Tuning a minibinder against a RimI-like acetylase

The target was a RimI-like enzyme from Bacillales, annotated as a ribosomal protein S18 acetylase. The sequence used may cover just one domain of the protein.

Target sequence: MEQSFTIIQDIINEDFRATLAEPKDTEAVMALLTETAEWLRSQGSSQWSALLEGEDSHDTEGAIRRGDVFVFKKGGDVAGMVILMRKPSAWDSKLWGTRAHAKDGAVYLHRLAISRKHAKTGLGRSILDWATEGIQFEGKHTMRLDCGADNTTLNAFYARHGYTFVGDAEGYCTYEKSLGLNEC

The binder began as this 92-residue miniprotein: SEPLEVLIKVNGKIFLVAMYRDHANLYVLDKDFNVIDKFKDIKTFEELEEKAKLYLGSEELAKEFKEKVFDFIGDNFDEVLFMELKGSLYLH

Co-folded model of the target and the binder:
């Protein structure tokens, strides 16, 4: 009914299976997000702190039902996740302005998270690469994301990874990258 | 806040790169890990590469240094996304 993608690469980093999250994965996905938010708080960060208060700006349970959430599993454990939204959220509309609309041809990347058990192994970079090369979305030609403007390292990393700076708003930089459409 | 730090070795030269949200510091180390020079408040990776080049002496070696910095960033992307983490040190 709503499947508008094809997973091209279903194994990353030799051991992790990439698959669409299903309703039965909801508890594990929410646990990963909560664990990430708790870890950030233990590090002195307020990022994602709304999740610890029961507020979820990306409606992750709804995103699972819509088929927007992807998980990366090893041995039945959810080691990583990413949300790839085919419609801009309210947050995306705020940052991207009139560029964000139902017919913009873009996918919006959010909530890339890695279980602390799998940290520092390059899995996060592999998930980012998979989002543009390991899956194809029908009618989509652009991947979009944002990051804090003052995170110099992350901004430089995206630029080196083929993302093009689009603009800044609300203290965030917006980036986009053409999806590999050489076959179509 | 605490930087993300990495030790990088290129052609026998040793560097400590301390990366913050909005700048980096570069320390040049001798074989016993004593600081023999430092460059603070580096705002771009181009500037970071140029400072390392002063000690590496060639464009090829400076490019190798930059590649090692970005390899470290990629290996720690799950942490770079948030940049609130205490640094992990890697020798490249």
């Amino acid at each position: 009914m709503e499947q508008s993608f094809t997973i091209i690469q279903d194994i990353i980093n030799e051991d992790f299976r990439a698959t669409l999250a299903e309703p039965k994965d909801t508890e594990a996905v929410m646990a990963l997000l909560t664990e990430t938010a708790e870890w950030l708080r233990s590090q002195g960060s307020s990022q994602w702190s709304a999740l610890l208060e029961g507020e979820d700006s990306h409606d992750t349970e709804g995103a699972i039902r819509r088929g927007d959430v992807f998980v990366f599993k090893k041995g039945g454990d959810v080691a990583g996740m990413v949300i790839l939204m085919r419609k801009p959220s309210a947050w995306d509309s705020k940052l991207w302005g009139t560029r964000a609309h139902a017919k913009d041809g873009a996918v919006y990347l959010h909530r890339l998270a890695i279980s602390r058990k799998h940290a520092k192994t390059g899995l996060g970079r592999s998930i980012l690469d998979w989002a543009t090369e390991g899956i194809q979305f029908e009618g989509k030609h652009t991947m979009r994301l944002d990051c804090g403007a003052d995170n110099t390292t992350l901004n430089a990393f995206y630029a080196r990874h083929g993302y093009t700076f689009v603009g800044d708003a609300e203290g965030y930089c917006t980036y986009e990258k053409s999806l590999g459409l050489n076959e179509c | 806040s605490e930087p993300l730090e990495v030790l990088i070795k290129v052609n026998g030269k040793i560097f400590l790169v301390a990366m913050y949200r909005d700048h980096a510091n570069l320390y040049v180390l001798d074989k016993d890990f004593n600081v023999i020079d430092k460059f603070k408040d580096i705002k771009t990776f181009e500037e970071l590469e140029e400072k390392a080049k002063l000690y590496l002496g060639s464009e090829e070696l400076a490019k190798e240094f930059k590649e090692k910095v970005f390899d470290f960033i990629g290996d720690n992307f799950d942490e770079v996304l948030f940049m609130e983490l205490k640094g992990s040190l890697y020798l490249h």

The site on the target was built mostly from helices and loops. It mixed hydrophobic side chains such as W39, L40, L128, L154 and F157 with a polar stretch from D150 to T153 and several basic residues, including R116, K120, R125 and R160.

All structures and binding outcomes here were computed, not measured. At each step, a script made one or more swaps in the running best, the top design up to that point. Swaps always refer to binder residues.

Step 1 was I73H, and predicted binding deteriorated versus the starting design. Position 73 lay in the binder's second helix, where the swap replaced a hydrophobic side chain with a more polar ring. Neither design could be placed reliably on the target, so there were no contacts to explain the loss. I73 stayed.

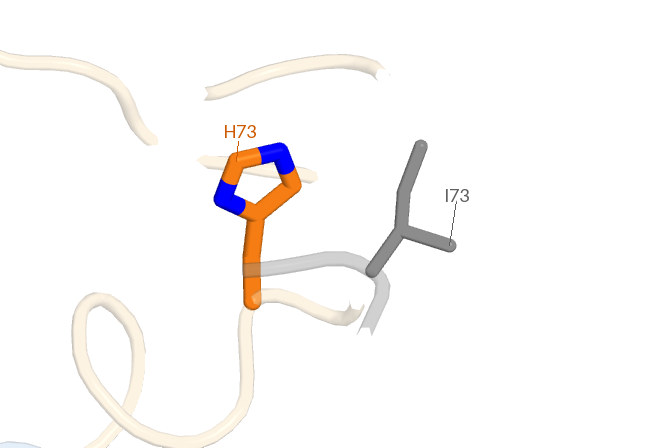
I73H with the old binder laid onto the new pose, the old side chain gray and the new one orange; target residues, blue in these close-ups, are too distant to appear here. In every panel, a dashed line is a polar contact in that particular model; the text follows the consensus of the predictions, so the two can differ.

Step 2 put F77W on the binder, and modelled affinity decreased relative to the running best. This swap enlarged an aromatic side chain one turn further along the same helix. The extra bulk may have been unwelcome, but with the binding arrangement still uncertain, that was only a guess. The swap was dropped.

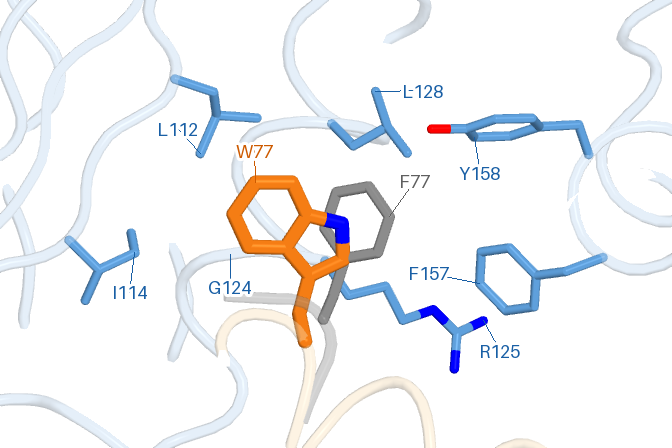
F77W with target residues L112, I114, G124, R125, L128, F157 and Y158.

In step 3, I73S was evaluated for its effect on binding, and the prediction was unfavorable. Again no dependable complex emerged. Serine and histidine differ greatly in size, so their shared result suggested that the hydrophobic character of isoleucine mattered here. The starting design remained the running best.

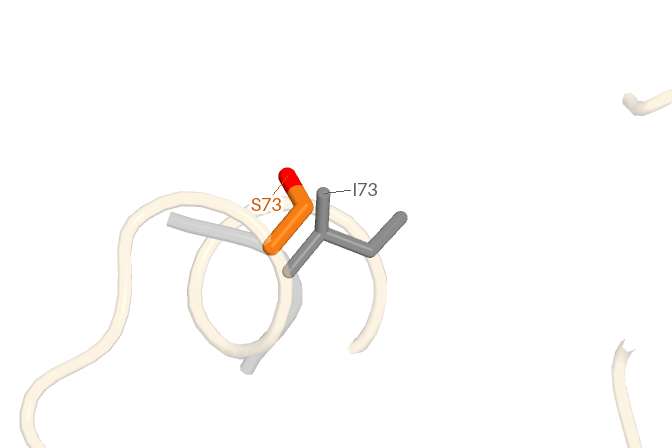
I73S with the old binder laid onto the new pose and no target residue near enough to draw.

In comparison to the running best, the binder carrying L85A in step 4 showed a gain in predicted affinity. The complex now had a credible arrangement, with A85, in the loop after the second helix, just grazing the target's D150. So faint a contact hardly explained the gain, and removing an obstructive leucine may have mattered more. L85A was carried forward.

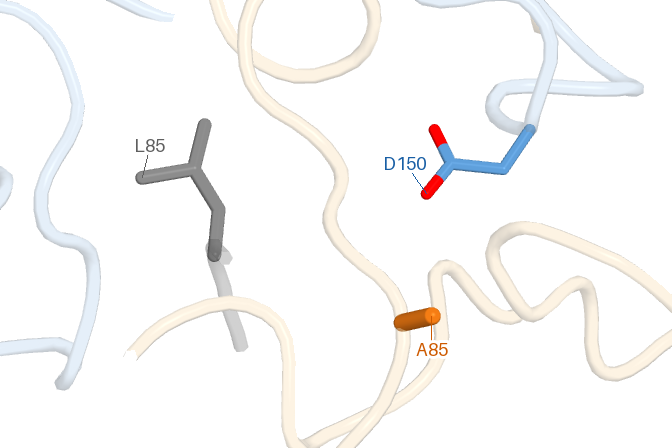
L85A beside target D150, with the old binder laid onto the new pose.

Step 5, D22N, came out as a predicted improvement. This binder loop residue only brushed the target's D150 and T152, both before and after the swap. Asparagine keeps roughly the shape of aspartate without its negative charge, so a plausible reason was less repulsion from D150. D22N joined L85A in the running best.

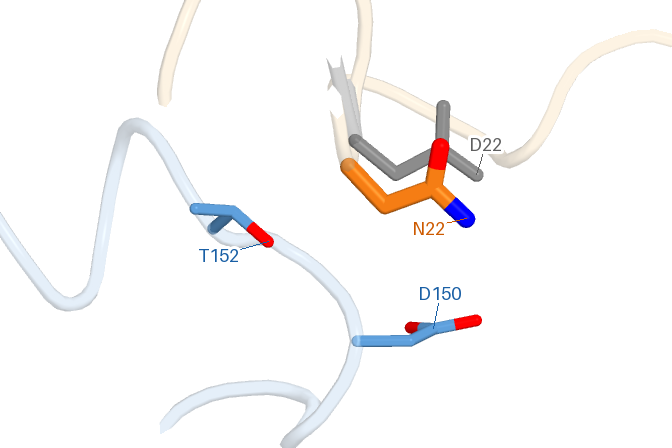
D22N with target residues D150 and T152.

In step 6, V80Q greatly weakened predicted binding. V80, in the binder's second helix, had rested against the target's T153 and L154 while its backbone hydrogen-bonded to N151. With glutamine there, the binder no longer had a well-defined position on the target. A longer, polar side chain probably suited this snug spot poorly, and valine was retained.

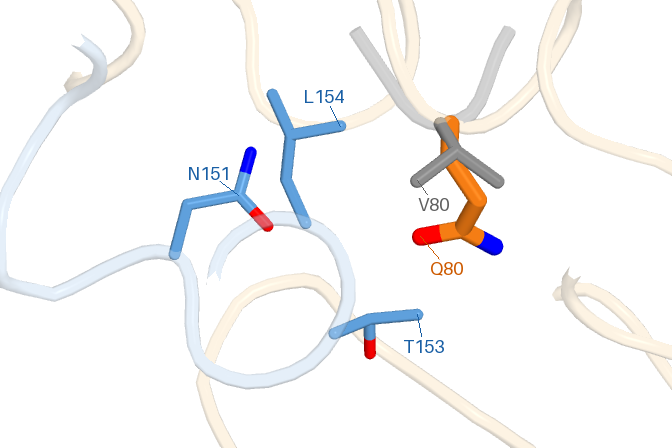
V80Q with target residues N151, T153 and L154.

Step 7 combined Y20N+R21P+D75E+M83V, and computed binding deteriorated sharply. All four original residues had touched the target. The backbone of the binder's Y20 had hydrogen-bonded to target T153. Its loop neighbor R21 had lain against target D150 and N151, forming a salt bridge with D150 and backbone-to-backbone hydrogen bonds with T152 and T153. In the second helix, D75 had paired its backbone with target G122 and its charge with target R125, while M83, in the following loop, had leaned on target T153.

The variant could not be docked with any certainty. Proline was a natural suspect, since it has neither a positive charge nor a backbone NH to donate, but no swap was tested alone. The whole set was discarded.

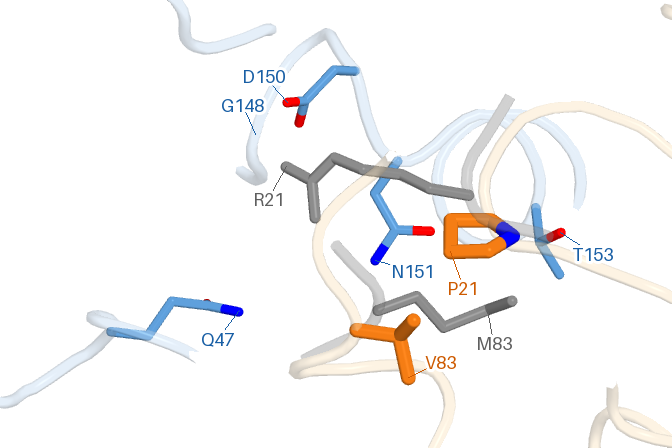
R21P and M83V with target residues Q47, G148, D150, N151 and T153.

Step 8 placed V80Y on the binder, and expected affinity fell far below that of the running best. Where valine had fitted against the target's T153 and L154, tyrosine left no trustworthy complex. Tyrosine offers plenty of nonpolar surface, so this result suggested that size and shape mattered at position 80 as well as polarity. V80 stayed.

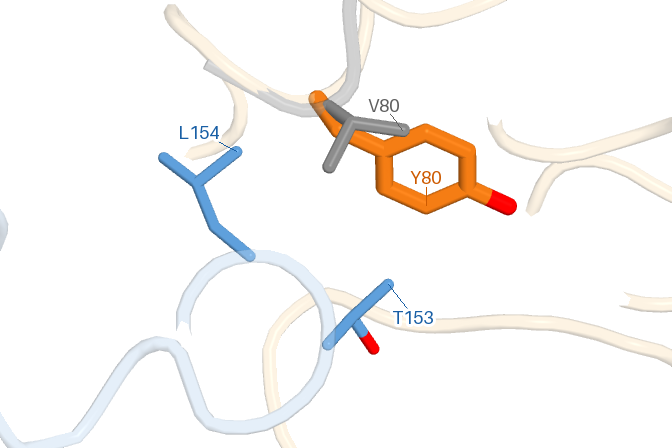
V80Y with target residues T153 and L154.

In step 9, E67D was assessed, and the computed effect on binding was neutral. E67, in the binder's second helix, had made only glancing contact with the target's R160, whereas the shorter aspartate formed a salt bridge with it. Surface salt bridges often bring little net benefit because both partners give up contact with water, which may have applied here. The swap was not adopted at this step.

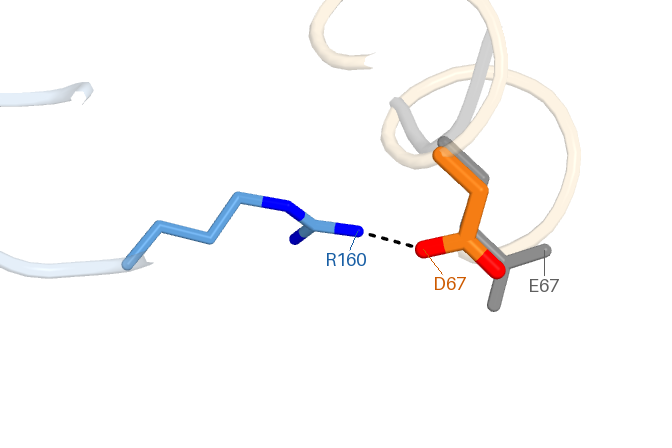
E67D with target residue R160.

Compared with the running best, the binder carrying F82Y in step 10 showed a loss of predicted affinity. F82, at the end of the second helix, had nestled among the target's T36, L40, Q47 and W48, with a backbone hydrogen bond to Q47. Tyrosine still met T36 and L40 and picked up W39, but let go of Q47 and W48.

Elsewhere, the binder's E79 lost its salt bridge to target K120, and its E84 lost a hydrogen bond and packing with target S45, although its E67 gained a salt bridge to target R160. The added hydroxyl may have been hard to accommodate in a largely nonpolar patch, shifting the ring and its neighbors. F82 was kept.

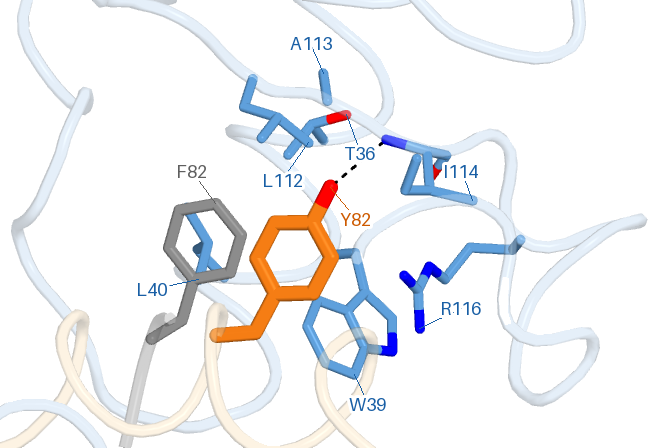
F82Y with target residues T36, W39, L40, L112, A113, I114 and R116.

Step 11, V80R, was a large setback for modelled binding. Valine's packing against the target's T153 and L154 again gave way to an unresolved complex. Glutamine, tyrosine and arginine differ in chemistry, but all are longer and more polar than valine, which pointed to a need for something compact and hydrophobic. The running best was unchanged.

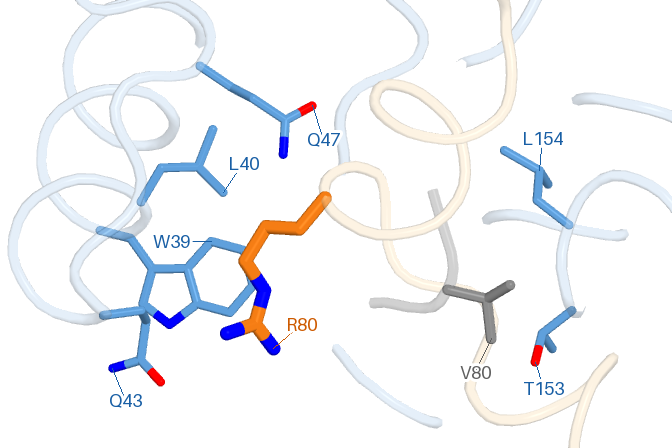
V80R laid onto the earlier design's pose, with target residues W39, L40, Q43, Q47, T153 and L154.

In step 12, F77L greatly strengthened predicted binding. The binder's F77 had contacted the target's G124, R125, L128, L154, F157 and Y158, while leucine touched only G124, L128 and F157. Touching more of the target is not always a better fit. The ring may have crowded this pocket, with the smaller, more flexible leucine letting the helix settle. That reading also agreed with the earlier loss from the still larger tryptophan. F77L was carried forward.

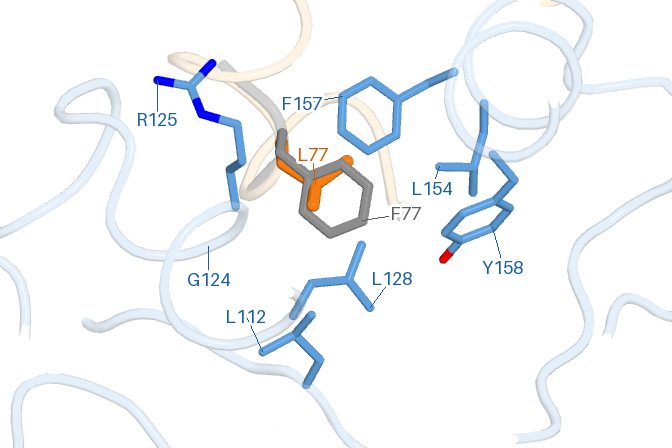
F77L with target residues L112, G124, R125, L128, L154, F157 and Y158.

Step 13 brought A24Y+V80I+E84H+Y90F, and predicted binding held about steady. In the binder's third strand, A24 had made no lasting contact, whereas tyrosine rested on target T152 and hydrogen-bonded to T153. Isoleucine at 80 preserved valine's contacts with target N151, T153 and L154. At loop position 84, histidine traded glutamate's hydrogen bonds and packing with target S45 and Q47 for light touches, and F90 lost tyrosine's faint contact with target S46.

Meanwhile, the binder's N22 gained a backbone hydrogen bond to target T152, and its F45 came away from target T152, T153 and A156. Gains and losses may have cancelled out. Isoleucine seemed tolerable at 80, at least in this company, but none of the swaps was kept.

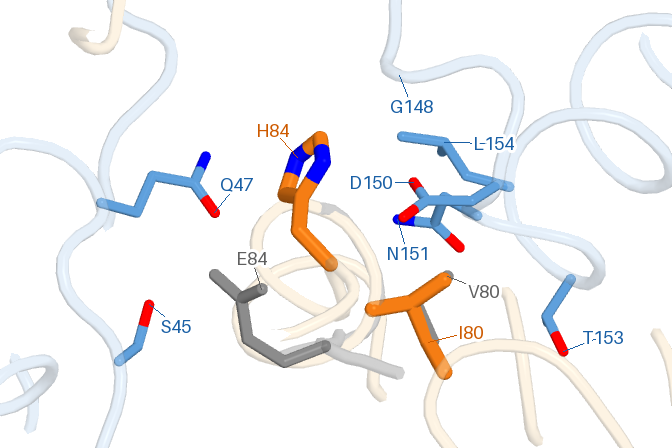
E84H and V80I with target residues S45, Q47, G148, D150, N151, T153 and L154.

Step 14 put M19I+E67D+D78E+L89E on the binder, and computed affinity increased relative to the running best. In the second strand, I19 packed against target T153, which methionine had only skimmed. Position 67 formed a salt bridge with target R160 both before and after. In the second helix, E78 kept aspartate's contacts with target I114, A119 and the K120 backbone but lost its salt bridge to R116. Loop position 89 had no stable contact in either form.

Nearby, the backbones of the binder's Y20 and R21 gained hydrogen bonds to target T153. Its F45 and I73 lost their packing against target T152 and T153, respectively, and its E79 lost the salt bridge to target K120. Better seating of binder residues 19 to 21 was one possible explanation, though no single swap could be credited. All four were carried forward.

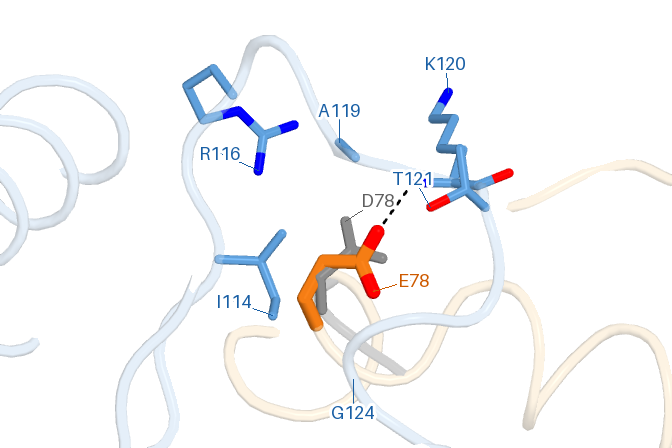
D78E with target residues I114, R116, A119, K120, T121 and G124.

In step 15, Y90F was evaluated alone, and the prediction for binding was neutral. The binder's Y90, in a loop near the chain's end, had lain against target W91, while phenylalanine merely brushed target S46. Neither the hydroxyl nor the W91 contact appeared to count for much. Y90 stayed.

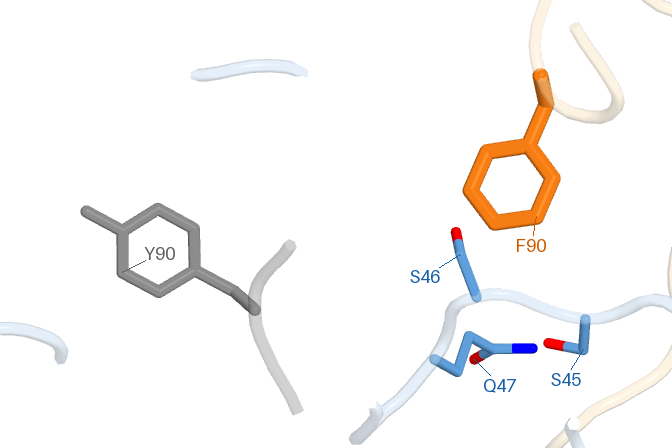
Y90F with target residues S45, S46 and Q47, the old binder laid onto the new pose.

The overall best design carried M19I+D22N+E67D+F77L+D78E+L85A+L89E. It was predicted to bind far better than the start, with a confidently modelled interface.

Final sequence: SEPLEVLIKVNGKIFLVAIYRNHANLYVLDKDFNVIDKFKDIKTFEELEEKAKLYLGSEELAKEFKDKVFDFIGDNLEEVLFMEAKGSEYLH

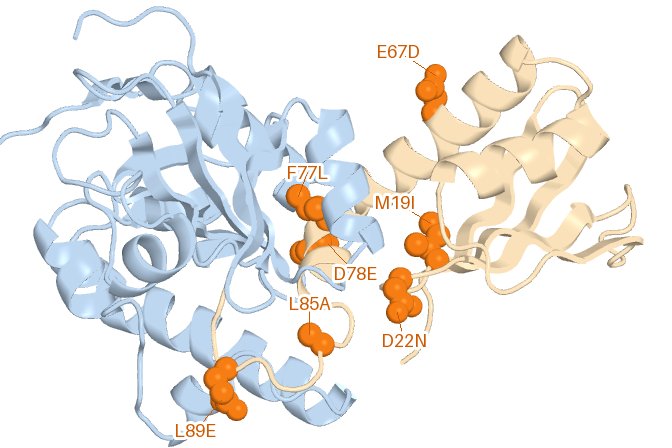
The whole final complex, with the target pale blue, the binder pale orange and side chains that differ from the start as orange spheres.

For this target, the predictions favored a binder helix with well-fitted hydrophobic side chains. The clearest preferences were leucine at 77 against target G124, L128 and F157, a compact branched residue at 80 against target L154, and phenylalanine at 82 among target T36, L40 and W48. The binder's F70, I73 and L81 extended that surface. Around it, acidic binder residues 67, 75 and 79 paired with target R160, R125 and R116, respectively, with either acid serving at 67.

A second contact region, binder residues 19 to 21, held the target's D150 to T153 stretch through packing, backbone hydrogen bonds and the salt bridge from R21. The predictions also preferred neutral asparagine over aspartate at binder position 22, and alanine over leucine at 85. They argued against polar residues at 73, aromatic rings at 77, long or bulky polar side chains at 80 and an added hydroxyl at 82.